Nanobody design against a Bacillaceae antibiotic biosynthesis monooxygenase

An arginine on a target helix, within reach of acidic side chains in the nanobody's CDR3, is the most distinctive residue of this site. The target is an antibiotic biosynthesis monooxygenase from Bacillaceae, and the site runs from a largely polar helical surface onto strands rich in basic residues.

Target sequence: MQLQLRLLQANEEKGGELFRSLSKVAKSSREENGCIQYVLHRSLEDEDVYVLYETWTDEEALHNHIQSAHYQTYRSEIEPIVKDRSVYKLEKLGS

Starting nanobody (VHH): QVQLQESGGGLVQAGGSLRLSCAASGSNLRINAMGWYRQAPGKQREFVAISANEKIKYAGSVKGRFTISRDNAKNTVYLQMNSLEPEDTAVYYCNVESGGSDYWGQGTQVTVSA

Numbering is sequential along each chain, not by an antibody scheme, which makes that arginine R75. All structures and outcomes here are computed, not measured. Each step makes substitutions in the template, the best binder so far, and is compared with it.

1. D102A removes the CDR3 carboxylate that forms salt bridges with target R75 and R85. The change seems to hurt badly, and the template stays. The variant has no reliable pose, probably because alanine offers nothing to pair with these arginines.

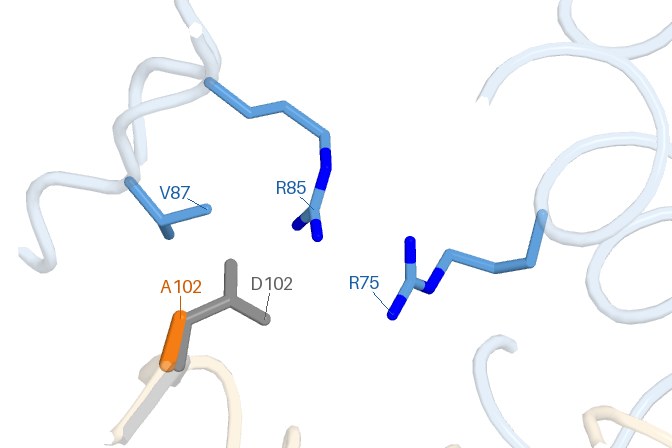
D102A is overlaid on the template's pose near target R75, R85 and V87, with the old side chain gray, the new one orange and target residues blue. In every panel, a dashed line is a polar contact in that particular model; a bond that most other predictions lack is treated as absent in the text.

2. A33Q enlarges a CDR1 residue that only grazes target R75. When it is applied, binding is expected to weaken, so it is dropped. Q33 lies against R75 and hydrogen-bonds to target E79, while binder Y37 and Q44 reach target R85 and K83. Around target Q72, binder N53 trades packing for a hydrogen bond, N32 loses its hydrogen bond and K55 loses its packing. The added bulk may shift the binder at a cost the new contacts do not repay.

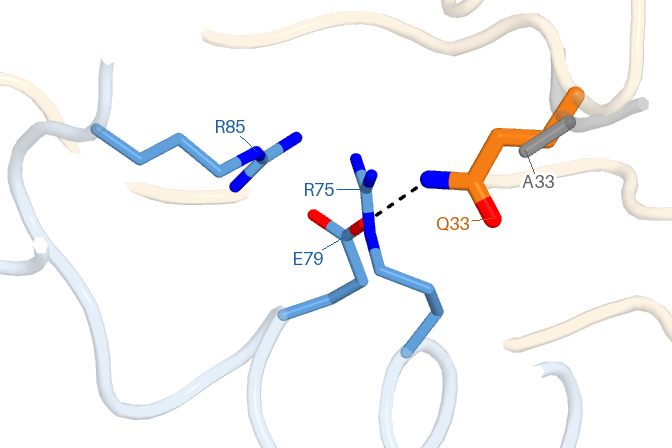
A33Q is shown with target R75, E79 and R85.

3. D102E keeps the charge that pairs with target R75 and R85 but moves it one methylene farther out. It is likely a major setback and is not kept. No dependable complex emerges, which suggests that the reach of the carboxylate matters as well as its charge.

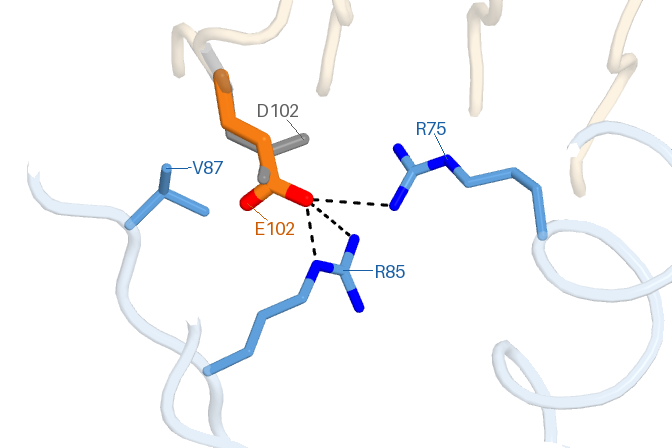
D102E is overlaid on the template's pose beside target R75, R85 and V87.

4. I50R replaces a CDR2 residue resting on target E79, and S101V a CDR3 residue that brushes target K89. With both in place, the binder is predicted to bind about the same, and the template is unchanged. R50 forms a salt bridge with E79 and a hydrogen bond to target Q72, but lies against the like-charged R75. V101 sits against K89. Repulsion, along with other contacts lost at target Q72 and P80, may cancel the gains.

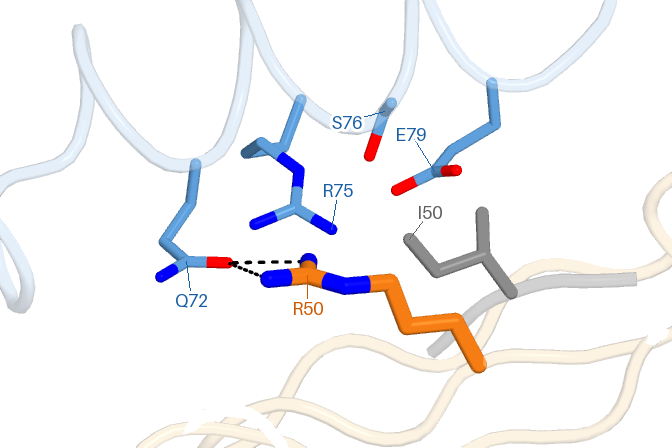
I50R is shown among target Q72, R75, S76 and E79.

5. K55Q and K57H replace CDR2 lysines lying against target Q72 and S76, respectively, while N95Y enlarges a CDR3 residue at the fringe of target R75 and R85. Here the substitutions sharply lower predicted binding, and none is kept. The binder cannot be placed with confidence, so contacts do not reveal which is responsible.

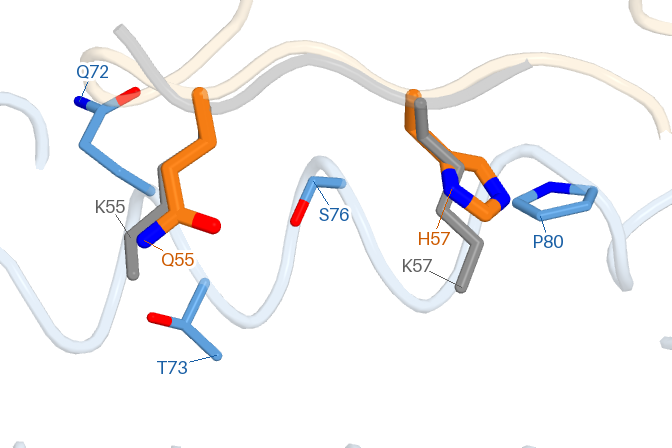
K57H and K55Q are overlaid on the template's pose near target Q72, T73, S76 and P80.

6. D102G removes the whole side chain that bridges to target R75 and R85. The change seems to hurt severely and is discarded. The binding mode becomes uncertain. With alanine, glutamate and glycine all faring poorly, the position appears to need aspartate's combination of charge and short reach.

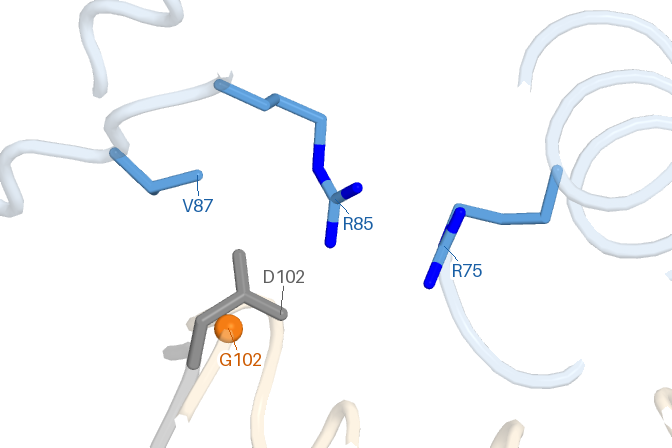
D102G is shown with target R75, R85 and V87.

7. E97D shortens a CDR3 acid that lies against target Y71 and R75, hydrogen-bonding to the tyrosine and forming a salt bridge with the arginine. When it is applied, predicted binding weakens greatly, so E97 stays. No settled pose is found. Aspartate may be too short to serve both partners.

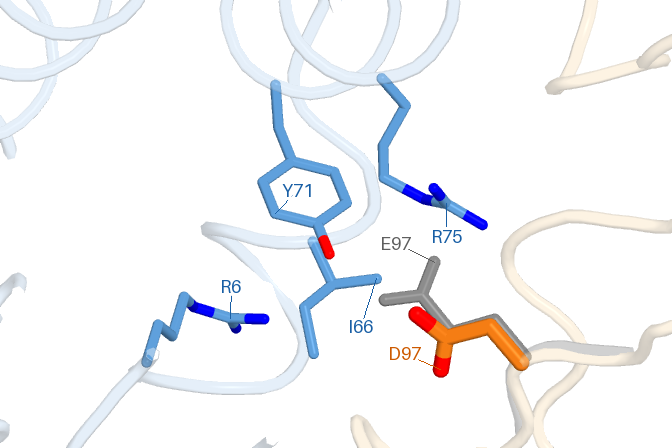
E97D is overlaid on the template's pose near target R6, I66, Y71 and R75.

8. G99V adds a branched side chain where the CDR3 backbone hydrogen-bonds to target K89. It is likely a large setback, and the template stands. The variant lacks a trustworthy pose. One possibility is that a hydrophobic group branching so near the backbone suits neither the loop's shape nor its charged neighbor.

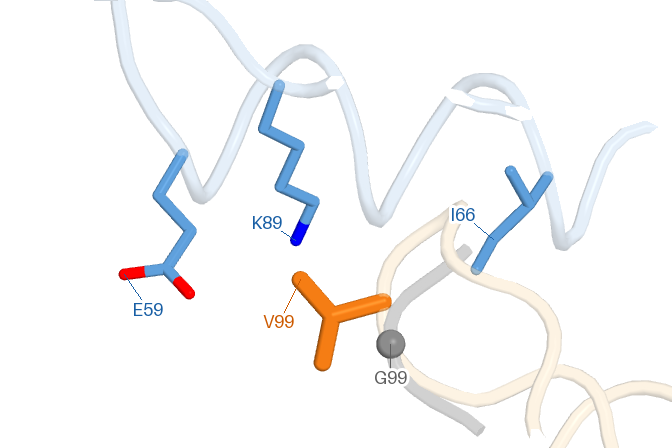
G99V is shown beside target E59, I66 and K89.

9. R30M replaces the CDR1 arginine that pairs with target E60 and leans on H63. It comes with I50L, at the contact with target E79, and S101A, at the edge of target K89. With these in place, the binder is expected to bind far worse, and the set is dropped. No clear pose remains. Losing the E60 salt bridge is a reasonable suspect, but no substitution is isolated.

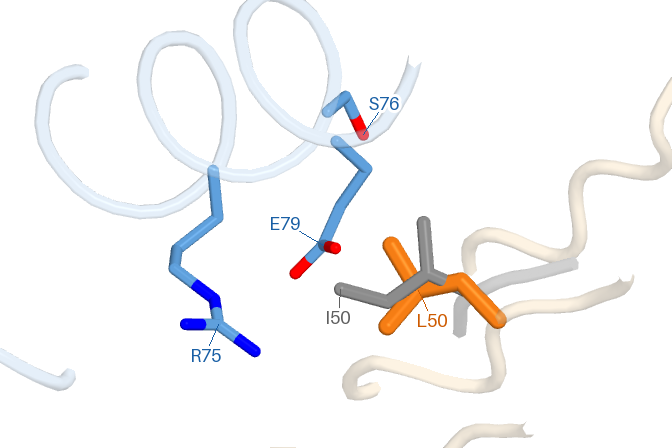
I50L is shown with target R75, S76 and E79.

10. K57A trims the CDR2 lysine that lies against target S76. Here the substitution raises predicted binding by a large margin, and the variant becomes the template. A57 keeps the S76 contact and also fits against target P80, although R75 loses its packing with binder E97 and its salt bridge with D102. A methyl group probably suits the end of this helix better than a long, flexible, charged chain.

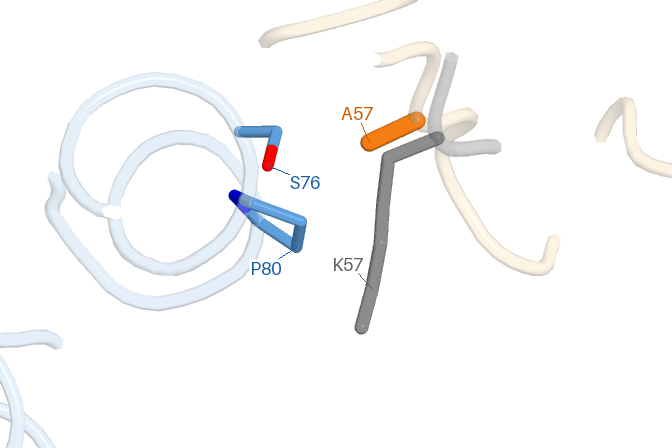
K57A is shown beside target S76 and P80.

11. I50L moves the branch point of the side chain touching target E79, and N53G removes a CDR2 side chain touching target Q72. The pair seems to help, and both join K57A in the template. L50 meets R75 as well as E79, G53 scarcely reaches Q72, and binder K55 gains contact with target T73 and S76. CDR2 may settle more comfortably along the helix, though the credit cannot be divided. Leucine at 50 is evidently acceptable here, despite step 9.

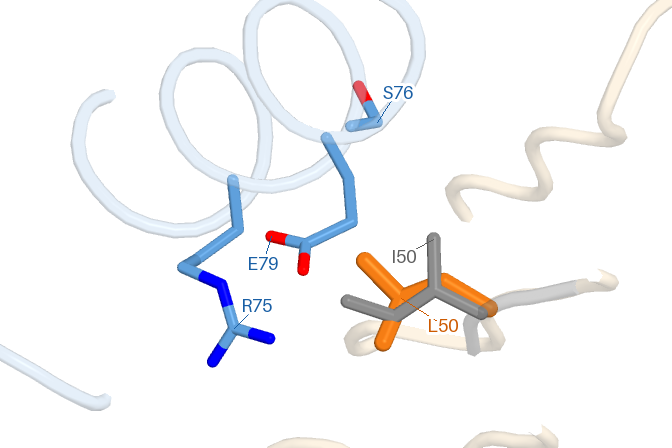
I50L is shown against target R75, S76 and E79.

12. R30S shortens the residue engaging target E60 and H63, N32L makes the CDR1 contact with target I66 hydrophobic, and G53T restores a side chain near target Q72. When these are applied, binding is expected to weaken drastically, so the template is retained. There is no reliable structure to inspect. As in step 9, R30 is lost, which hints at its importance without proving it.

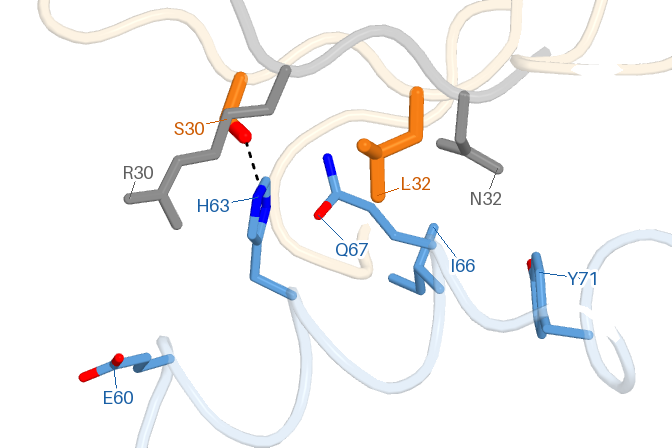
N32L and R30S are shown with target E60, H63, I66, Q67 and Y71.

13. A52V enlarges a CDR2 residue now only skimming target Q72 and R75, and G100S adds a side chain where CDR3 brushes target I66, V87 and K89. The pair is likely a wash and is not adopted. V52 rests against target Q72, R75 and S76, while S100 touches target L62 and K89 and hydrogen-bonds to the latter. Binder G99 loses its backbone bond to K89, and K55 leaves target T73, so the variant may simply trade contacts.

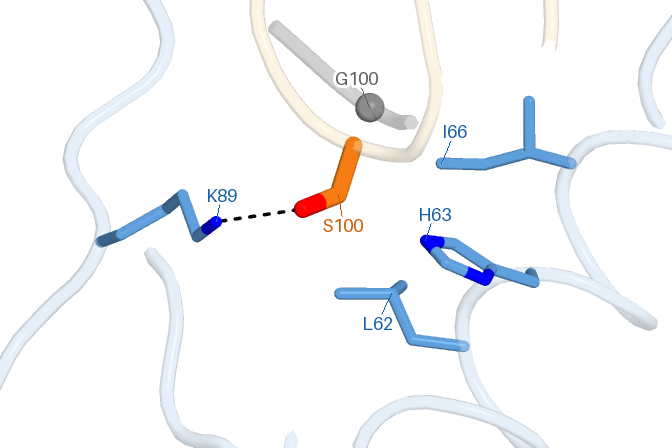
G100S is shown among target L62, H63, I66 and K89.

14. N32G removes the side chain on target I66, G99D adds an acid where the backbone bonds to target K89, and G100S again replaces the glycine near target I66, V87 and K89. With these in place, the binder is predicted to bind better, and all enter the template. G32 hardly touches the target, but neighboring I31 gains a backbone hydrogen bond to target Q67. D99 keeps the backbone bond to K89, while S100 meets target L62 and now hydrogen-bonds to target Q4 and R6. These bonds may outweigh binder L50's lost contact with E79, though no substitution can be credited alone. The serine's partners differ from those in step 13, suggesting that its role depends on its neighbors.

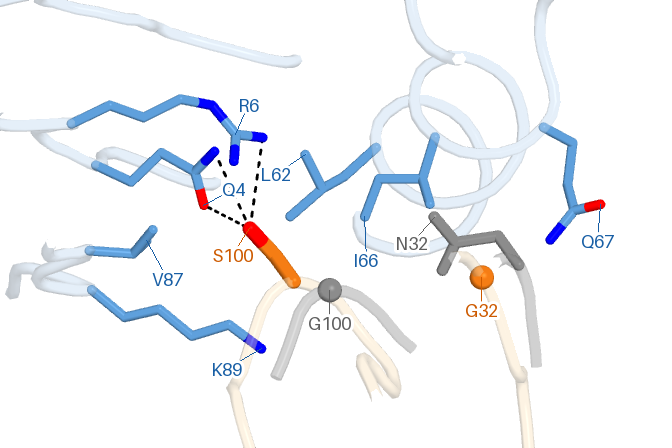
G100S and N32G are shown with target Q4, R6, L62, I66, Q67, V87 and K89.

15. G53K adds a long side chain at the edge of target Q72, I56L alters a residue with no consistent target contact, and A57Q enlarges the alanine on target S76 and P80. Here the substitutions lower predicted binding and are set aside. K53 engages target Q67 and Q72, and Q57 keeps the alanine's contacts while hydrogen-bonding to the S76 backbone. However, binder K55 comes away from target T73 and S76, and S100 from target L62. The longer side chains may disturb the existing fit.

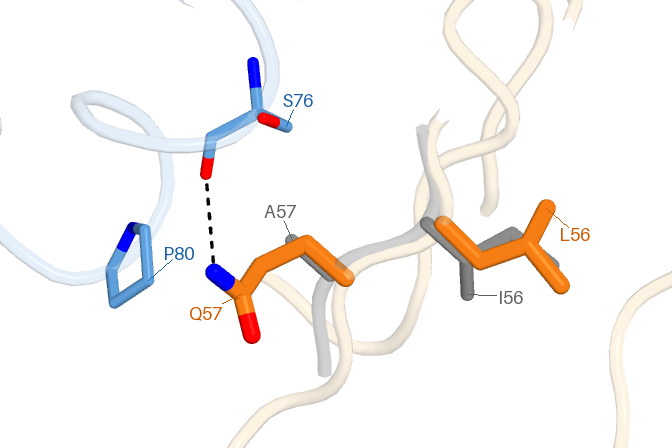
A57Q and I56L are shown with target S76 and P80.

16. G32P puts a rigid ring in place of the glycine that lightly touches target I66 and Q67. The change seems to hurt, and glycine stays. P32 lies against target I66, Q67 and Q72, and contacts appear elsewhere, including a salt bridge from binder E97 to target R6. Yet binder I31 loses its backbone bond to Q67, and K55 its contact with Q72. Proline may hold CDR1 in a shape that prevents that backbone bond.

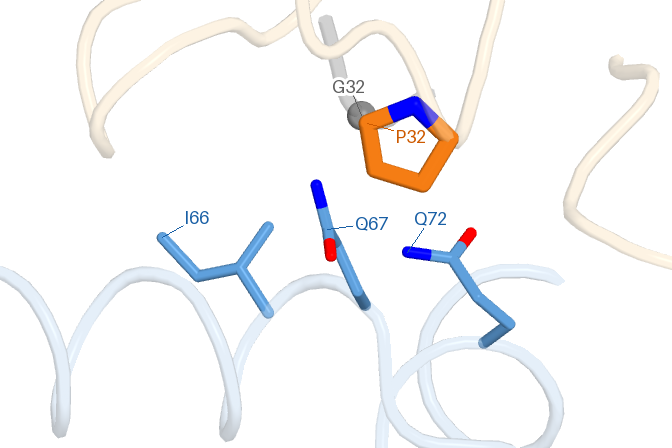
G32P is shown beside target I66, Q67 and Q72.

The best design overall is the template from step 14, carrying N32G, I50L, N53G, K57A, G99D and G100S. It is predicted to bind far better than the starting nanobody, and its interface is modelled with confidence.

Final sequence: QVQLQESGGGLVQAGGSLRLSCAASGSNLRIGAMGWYRQAPGKQREFVALSAGEKIAYAGSVKGRFTISRDNAKNTVYLQMNSLEPEDTAVYYCNVESDSSDYWGQGTQVTVSA

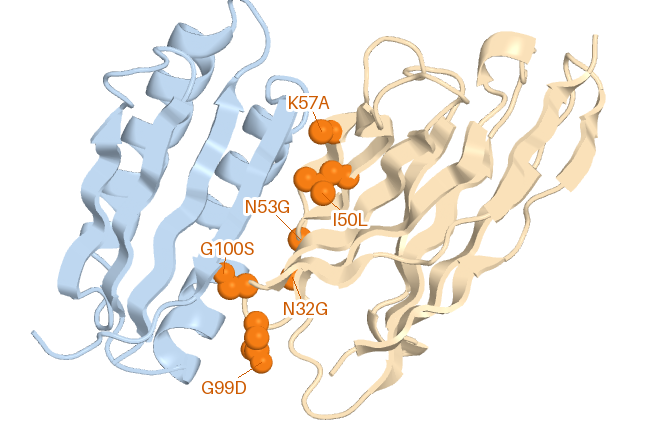
The final complex is shown with the target pale blue, the binder pale orange and the side chains that differ from the start as orange spheres.

On the basic part of this target, the predictions favor CDR3 acids of the appropriate length: glutamate at 97 for target Y71 and R75, and aspartate at 102 for target R85. Between them they favor small polar residues, with the backbone of binder D99 bonding to target K89 and S100 reaching target Q4, R6 and L62.

Along the helices, the clearest computed gain comes from alanine at binder position 57, against target S76 and P80. The favored CDR2 also has leucine at 50 on target R75, small residues at 52 and 53, and K55 stretched across target Q72, T73 and S76. In CDR1, R30 pairs with target E60, and glycine at 32 accompanies the I31 backbone bond to target Q67. Framework Y37 and F47 cover the target's E79 and P80 patch, though alternatives there are untested.

The predictions argue against resizing binder E97 or D102, neutralizing D102, or placing valine at 99, proline at 32 or glutamine at 33. Less directly, they discourage replacing R30 or adding bulk at 53 and 57. Larger side chains often add local contacts here while displacing others, so the predictions favor substitutions that preserve the fit of the whole interface.